The target was single-stranded DNA-binding protein from Mycobacteriales.

Target sequence: MYETHGTVVGTIITAPVTRSNSDGEEFLSFRMASTVRRRDFSTGDWRDGSTLYLTVTCRRRLMAGVAQSLAKGDPVMVTGEMQTSEYTSRDGTARSDLQLRATAIGPDLSRCTVTVERERRAAPDAVGDATAVPDADSLVA

Starting nanobody, numbered sequentially along the chain: DVQLVESGGGLVQPGGSLRLSCAASESIASFLAMAWYRQGPGEQRELVAVILDSGLEIYADSVKGRFTISRDNAKNMVYLLMSNLRPEDTAVYYCNRGRRGPWGQGTQVTVSS

Predicted structure:
């Protein structure tokens, strides 16, 4: 009901690493930074404004794409569910961290070029696939 | 700089099995992932399987349940065990550390009766 979904554009600032949650489910995690660029009206030059830092987590098929395609320093756009994660550091200090559970991640093409290696889509896997009927009389042409 | 050499391809009948090997010229232990790709005639290269440094295996839907990826960091080897092969698995198979790493020459797999 009150889930926050957002899109953040920025740069990967730590190498992606594998982690596990308390249920043993594995995911990839990395930090990213999103820095606002502001035009200096007096000079016409661009300069850095505020920076948003967050932890991005990736699961399932997204893990393979990230592990194969992205690294520290890469310009990215991430989208997904955002929340604050609270924890206690080793020294007992309360800490909080902005987290995004990614549903999609892509390169920011304003800052790079890429080559896409598309996965071949398996034929639609309707229940009762080709194993059920070898007849060539398909539903549609 | 790492050199990757694929081997183990060949001609096999439908339903058969093959084991592909990928030998790396240097340590793969620090690589986040190693992967197998394949490219059929006239097709773009596609991802088949990924194995992460944790040992987690991730498969394309078209091969899930039939193929098994593994890595042996001590031997600098990555393997792809292919079972229940189908004609559509016919391709040149490549191993790779990621899109930023080098491609090897590949190994041909042909599935035909």
């Amino acid at each position: 009901m009150y889930e926050t979904h957002g899109t953040v554009v920025g740069t990967i600032i730590t190498a992606p690493v594998t982690r596990s949650n308390s249920d043993g489910e594995e995911f990839l995690s990395f930090r990213m930074a999103s820095t606002v660029r502001r035009r200096d009206f007096s000079t016409g030059d661009w300069r850095d404004g505020s920076t948003l830092y967050l932890t991005v987590t990736c699961r399932r098929r997204l893990m393979a794409g990230v592990a194969q395609s992205l690294a520290k320093g890469d310009p990215v756009m991430v989208t997904g569910e955002m929340q604050t994660s609270e924890y206690t550091s080793r020294d007992g200090t309360a800490r909080s961290d902005l987290q995004l559970r990614a549903t999609a991640i892509g390169p920011d093409l304003s800052r790079c070029t890429v080559t896409v290696e598309r996965e071949r889509r398996a034929a639609p896997d309707a229940v009762g696939d080709a194993t059920a009927v070898p007849d060539a009389d398909s539903l549609v042409a | 700089d790492v050199q990757l050499v694929e081997s183990g391809g060949g001609l096999v009948q439908p339903g058969g099995s093959l084991r592909l090997s990928c030998a790396a010229s240097e340590s793969i232990a620090s690589f986040l992932a190693m992967a197998w790709y394949r490219q059929g005639p006239g097709e773009q290269r596609e991802l088949v399987a990924v194995i992460l440094d944790s040992g987690l295996e991730i498969y394309a839907d078209s091969v899930k349940g039939r193929f098994t990826i593994s890595r042996d960091n001590a031997k600098n080897m990555v393997y792809l065990l292919m079972s229940n092969l189908r004609p559509e698995d016919t391709a040149v198979y490549y191993c790779n550390r990621g899109r930023r790493g080098p491609w090897g020459q590949g190994t041909q797999v042909t599935v035909s009766s």

All structures and effects on binding described here were a structure prediction model's estimates, presumably reasonable but never measured.

## Round 1: Y59W

The first substitution, Y59W, enlarged an aromatic residue in the binder's CDR2 that only grazed target R61. The variant scored far below the starting design, which remained the baseline. It could not be placed on the target with confidence, a loss that the tyrosine's slight contact did not explain.

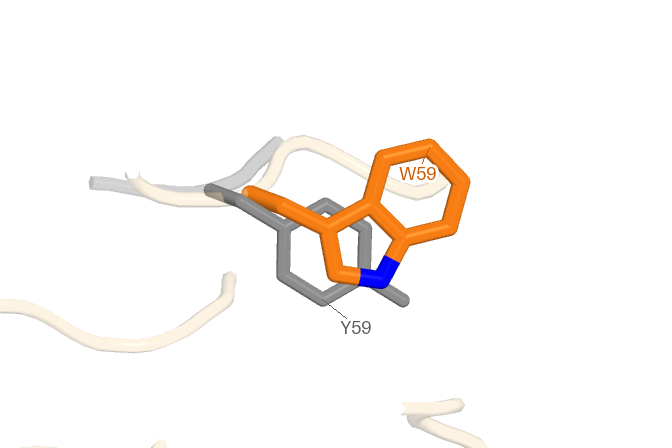
Y59W, with no target residue near enough to draw; close-ups show old side chains in gray, new ones in orange and target residues in blue. The close-ups each come from a single predicted structure, whose polar contacts are dashed; the text counts only contacts that most of the models share.

## Round 2: L32T, I58F and Y59K

In CDR1, L32T replaced a leucine resting against target P16, L28 and A67. In CDR2, I58F changed a residue touching target M63 and A64, and Y59K changed the tyrosine near target R61.

The combination underperformed the baseline in silico and was dropped. Binder T32 hydrogen-bonded to the backbone of P16, F58 lay against R60, M63 and A64, and the backbone of K59 bonded to R61. The new contacts may not have repaid the loss of leucine's nonpolar packing, although no substitution was isolated.

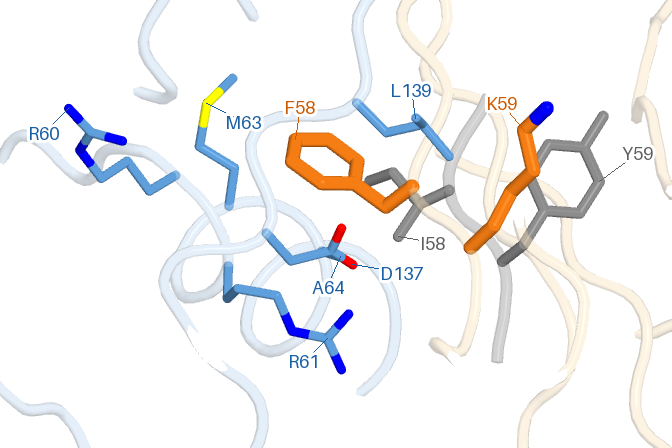
I58F and Y59K beside target R60, R61, M63 and A64.

## Round 3: L52E, R99K and R100K

L52E put a charge at a CDR2 position that brushed target T18 and A67. It came with R99K and R100K in CDR3, where R99 shared a backbone hydrogen bond with target Q68 and touched S69, while R100 just reached target A71.

The calculation strongly disfavored this set, and the baseline stood. No reliable pose emerged. Partly burying a glutamate could have been costly, but its effect could not be separated from that of the lysines.

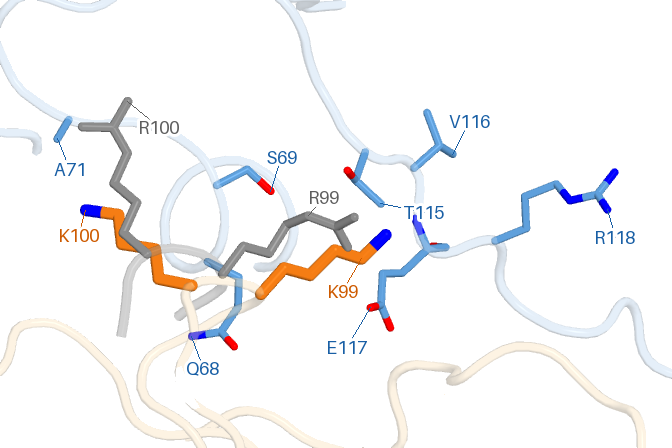
R99K and R100K, overlaid on the baseline pose, near target Q68, S69, A71 and E117.

## Round 4: D53Y

D53Y placed a large ring in CDR2 where aspartate had made only glancing contact with target T18. The modelled interface deteriorated sharply, so D53 stayed. The variant had no dependable placement, perhaps because this part of the loop could not accommodate so much bulk.

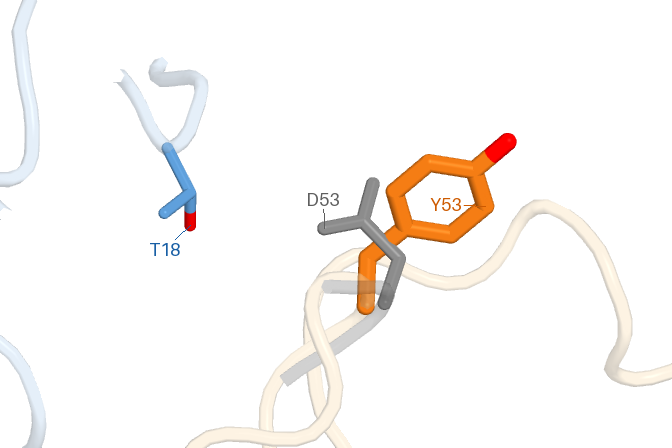
D53Y next to target T18.

## Round 5: S54G

Binder S54, in CDR2, sat against target T18 and hydrogen-bonded to E26. S54G removed its side chain. This variant scored far below the baseline and was discarded, with its binding geometry unresolved. The position probably needed a side chain able to engage these polar neighbors, and glycine may also have loosened the loop.

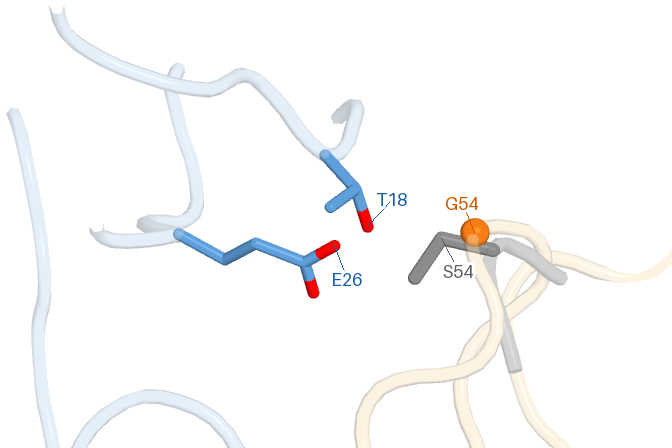
S54G with target T18 and E26.

## Round 6: L56D and R99N

L56D altered a CDR2 leucine lying against target E26 and M63, while R99N shortened the arginine at target Q68 and S69. The pair underperformed badly in silico and was not kept. No trustworthy complex was predicted. Repulsion between the new aspartate and target E26 was a plausible cause, though R99N could have contributed.

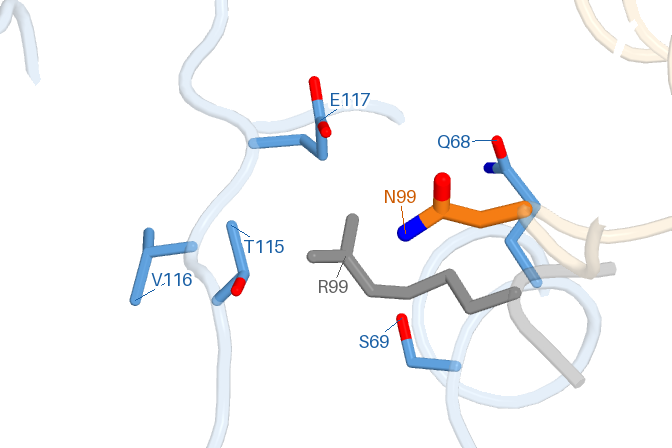
R99N near target Q68, S69, T115 and E117.

## Round 7: D53G

D53G stripped the side chain from the binder aspartate at the edge of target T18. The calculation disfavored it, less severely than D53Y, and the baseline was unchanged. Again the pose was uncertain. The faint contact explained little, but losses with both tyrosine and glycine suggested that a compact polar side chain helped shape the loop.

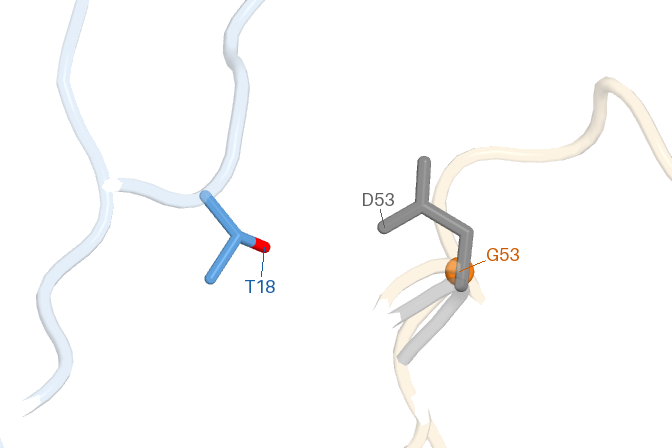
D53G next to target T18.

## Round 8: L52Y, L56K and R100Y

L52Y and R100Y introduced rings where the binder had lightly touched the target, at T18 and A67 for the former and A71 for the latter. L56K replaced the leucine against target E26 and M63. The variant scored far below the baseline and was set aside. It had no credible pose to inspect, so crowding by the tyrosines remained only one possible explanation.

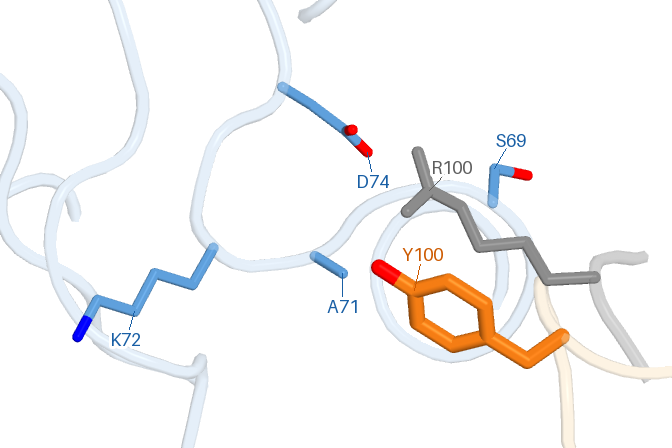
R100Y with target S69, A71, K72 and D74.

## Round 9: L32I and A33N

Both substitutions fell in CDR1. L32I reshaped the side chain contacting target P16, L28 and A67, and A33N enlarged an alanine that skimmed target A67 and Q68. The modelled interface deteriorated greatly, and neither was retained.

The binder's position became uncertain. Isoleucine, like threonine in round 2, branches close to the backbone and may have fitted less well than leucine. Alternatively, asparagine may have lacked room.

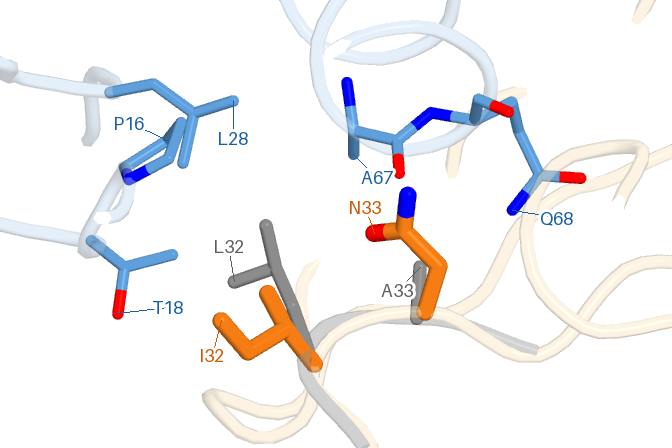
L32I and A33N, overlaid on the baseline pose, with target P16, L28, A67 and Q68.

## Round 10: I58F

I58F returned alone, replacing the binder isoleucine that touched target M63 and A64. It outperformed the starting design in silico and became the baseline.

The ring kept both contacts and extended to target R60 and R61, while framework Y37 gained contact with target E117. Phenylalanine probably covered more of this surface, since even arginines offer nonpolar stems to lie against. The result also pointed to L32T, Y59K or the combination as the trouble in round 2: a useful substitution can be masked by its companions.

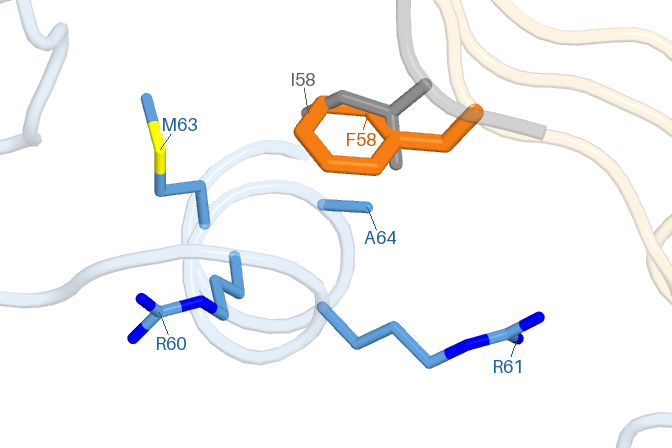
I58F against target R60, R61, M63 and A64.

## Round 11: S54R, L56K and R99K

S54R lengthened the residue at target T18 and E26, and L56K added a charge where leucine met E26 and M63. R99K replaced an arginine that, in this baseline, bonded to the backbone of target Q68, touched S69 and A71, and formed a salt bridge with D74. The modelled interface improved, and all three were carried forward.

Binder R54 hydrogen-bonded to target S20 and T18, including the latter's backbone, and lay along T18, R19 and E26. K56 kept leucine's partners. K99 preserved the Q68 bond, bonded to the backbone of target T115 and touched E117. Elsewhere, binder E46 lost its contacts with target R120, and binder D61 its salt bridge to target R61.

The added hydrogen bonds and positive charge near target E26 may have outweighed those losses, but no single substitution could be credited.

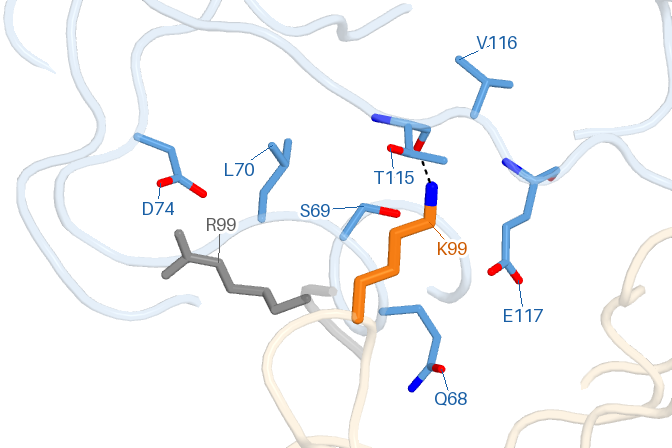
R99K among target Q68, S69, D74, T115 and E117.

## Round 12: L52W and R54Y

L52W enlarged a leucine now nestled against target T18 and M63. R54Y replaced the arginine that engaged target T18, R19, S20 and E26. The pair was heavily disfavored by the calculation, leaving the baseline intact. No convincing pose remained. Tyrosine probably could not reproduce arginine's hydrogen bonds, and tryptophan may have been too large.

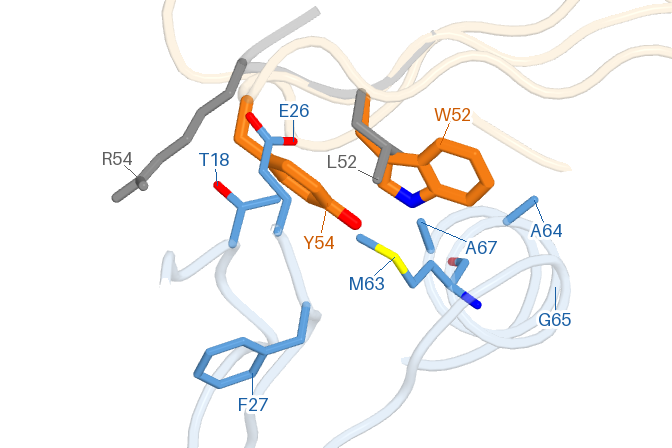
R54Y and L52W, overlaid on the baseline pose, near target T18, E26, M63 and A67.

## Round 13: D53N and G98S

D53N neutralized the aspartate, which by now hydrogen-bonded to target T18. In CDR3, G98S added a small side chain where glycine scarcely reached target Q68. The variant scored above the baseline and replaced it.

N53 kept the T18 bond, and S98 settled against Q68. Binder E46 gained a salt bridge with target R120, F58 reached target L139, and K99 added packing against Q68. Binder A33 lost its packing with target A67, and R54 its bond to the T18 backbone. Asparagine plausibly preserved a compact polar shape while serine filled a small gap, though either could have driven the gain.

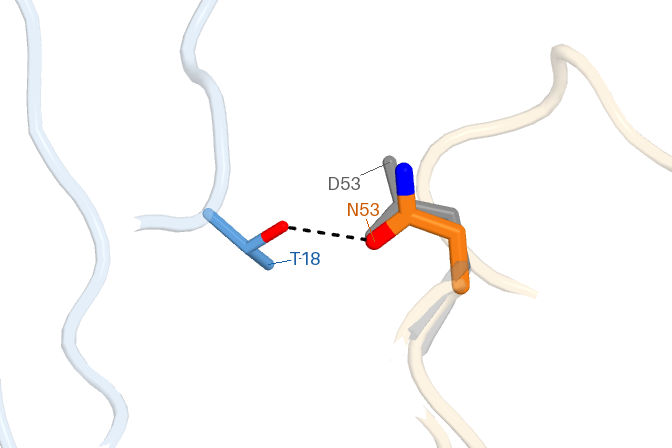
D53N next to target T18.

## Round 14: L52F and K99R

L52F put a ring in place of the leucine at target T18 and M63. K99R restored arginine where lysine touched target Q68 and S69 and bonded to the backbones of Q68 and T115. The variant scored about level with the baseline, which was retained.

F52 added target A64 and A67 to its contacts. R99 kept the Q68 backbone bond and formed a salt bridge with target E117, but the T115 bond disappeared, as did the contact between binder F58 and target L139. Gains and losses may simply have cancelled.

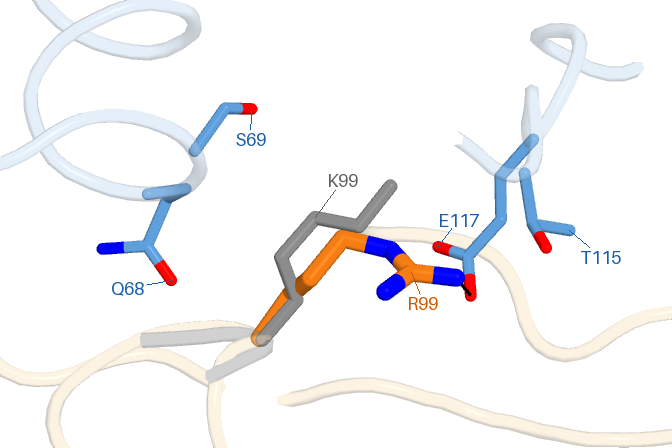
K99R with target Q68, S69, T115 and E117.

## Round 15: A33H and F58W

A33H enlarged the alanine bordering target A67 and Q68. F58W expanded the ring spanning target R60, R61, M63, A64 and L139. The pair underperformed by a wide margin in silico and was dropped. The complex could not be modelled reliably. Either side chain may have outgrown its space, and crowding at binder position 33 would also have fitted round 9.

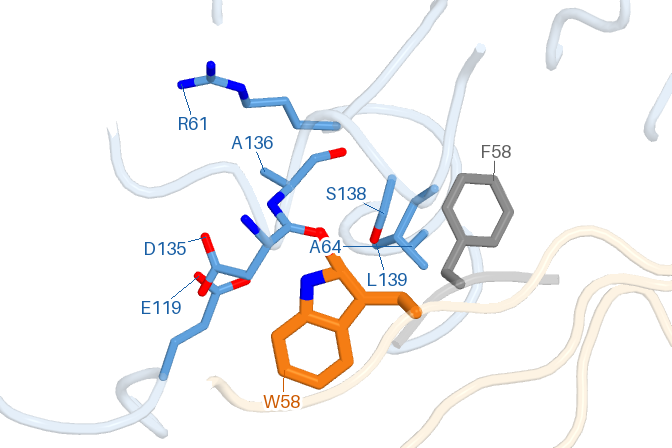
F58W near target R61, A64, S138 and L139.

## Round 16: S98D

S98D put a carboxylate in place of the binder serine resting on target Q68. The modelled interface deteriorated, so serine stayed. D98 made only marginal contact with target A67 and Q68. A larger, charged group, costly to pull out of water, was probably less suited to this uncharged spot.

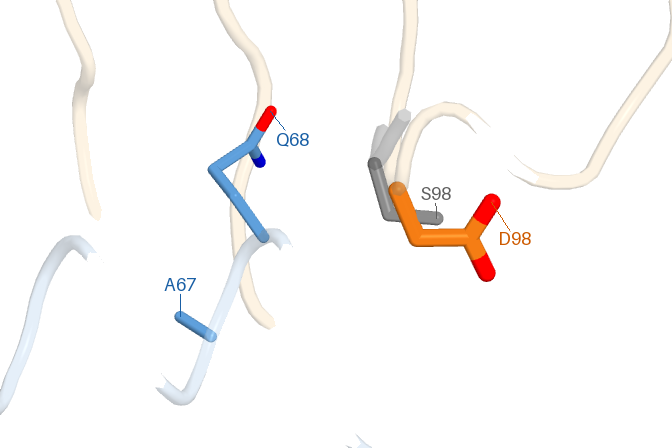
S98D beside target A67 and Q68.

## Round 17: L52W and S98H

L52W replaced the leucine against target T18 and M63, and S98H the serine against target Q68. The variant scored far below the baseline and was not adopted. Its placement was too uncertain to assign contacts. Excess bulk was a reasonable suspicion at both positions, although neither substitution was ever tested alone.

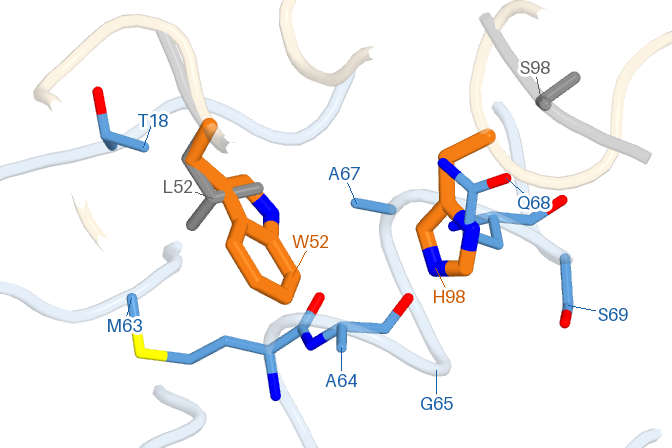
L52W and S98H, overlaid on the baseline pose, with target T18, M63, A67 and Q68.

## What the predictions favored

The best design came from round 13 and scored far above the start. It carried D53N, S54R, L56K, I58F, G98S and R99K.

Final sequence: DVQLVESGGGLVQPGGSLRLSCAASESIASFLAMAWYRQGPGEQRELVAVILNRGKEFYADSVKGRFTISRDNAKNMVYLLMSNLRPEDTAVYYCNRSKRGPWGQGTQVTVSS

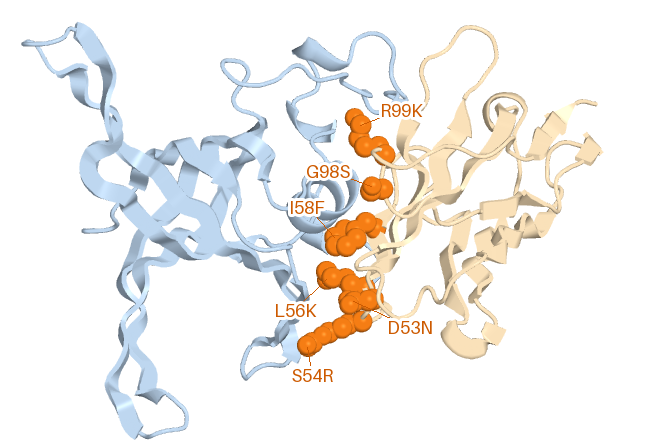
The final complex, with the target in pale blue, the binder in pale orange and side chains that differ from the start as orange spheres.

The confidently predicted interface had a largely nonpolar center. Binder L32 met target P16, V17, L28 and A67, while V50, L52 and F58 covered the region around target M63 and A64. The predictions favored leucine at 32 and phenylalanine at 58, the only gain traced to a single substitution. Position 52 accepted leucine or, alongside K99R, phenylalanine.

Around this center, the calculation preferred polar groups, mostly judged in combination. Facing target T18, S20 and E26, it favored a compact hydrogen-bonding residue at binder 53, arginine at 54 and lysine at 56. Target Q68 was surrounded by binder Y37, L47, V50 and residues 97 to 99, with small, neutral serine preferred at 98 and lysine or arginine accommodated at 99. Salt bridges joined binder R100 to target D74, and framework E43 and E46 to target R120.

The predictions argued directly against tyrosine or glycine at binder 53, glycine at 54, tryptophan at 59 and aspartate at 98. Evidence from combined substitutions also suggested avoiding branching near the backbone at 32, larger residues at 33, acids at 52 or 56, tyrosine at 52 or 54, tryptophan at 52 or 58, and histidine at 98.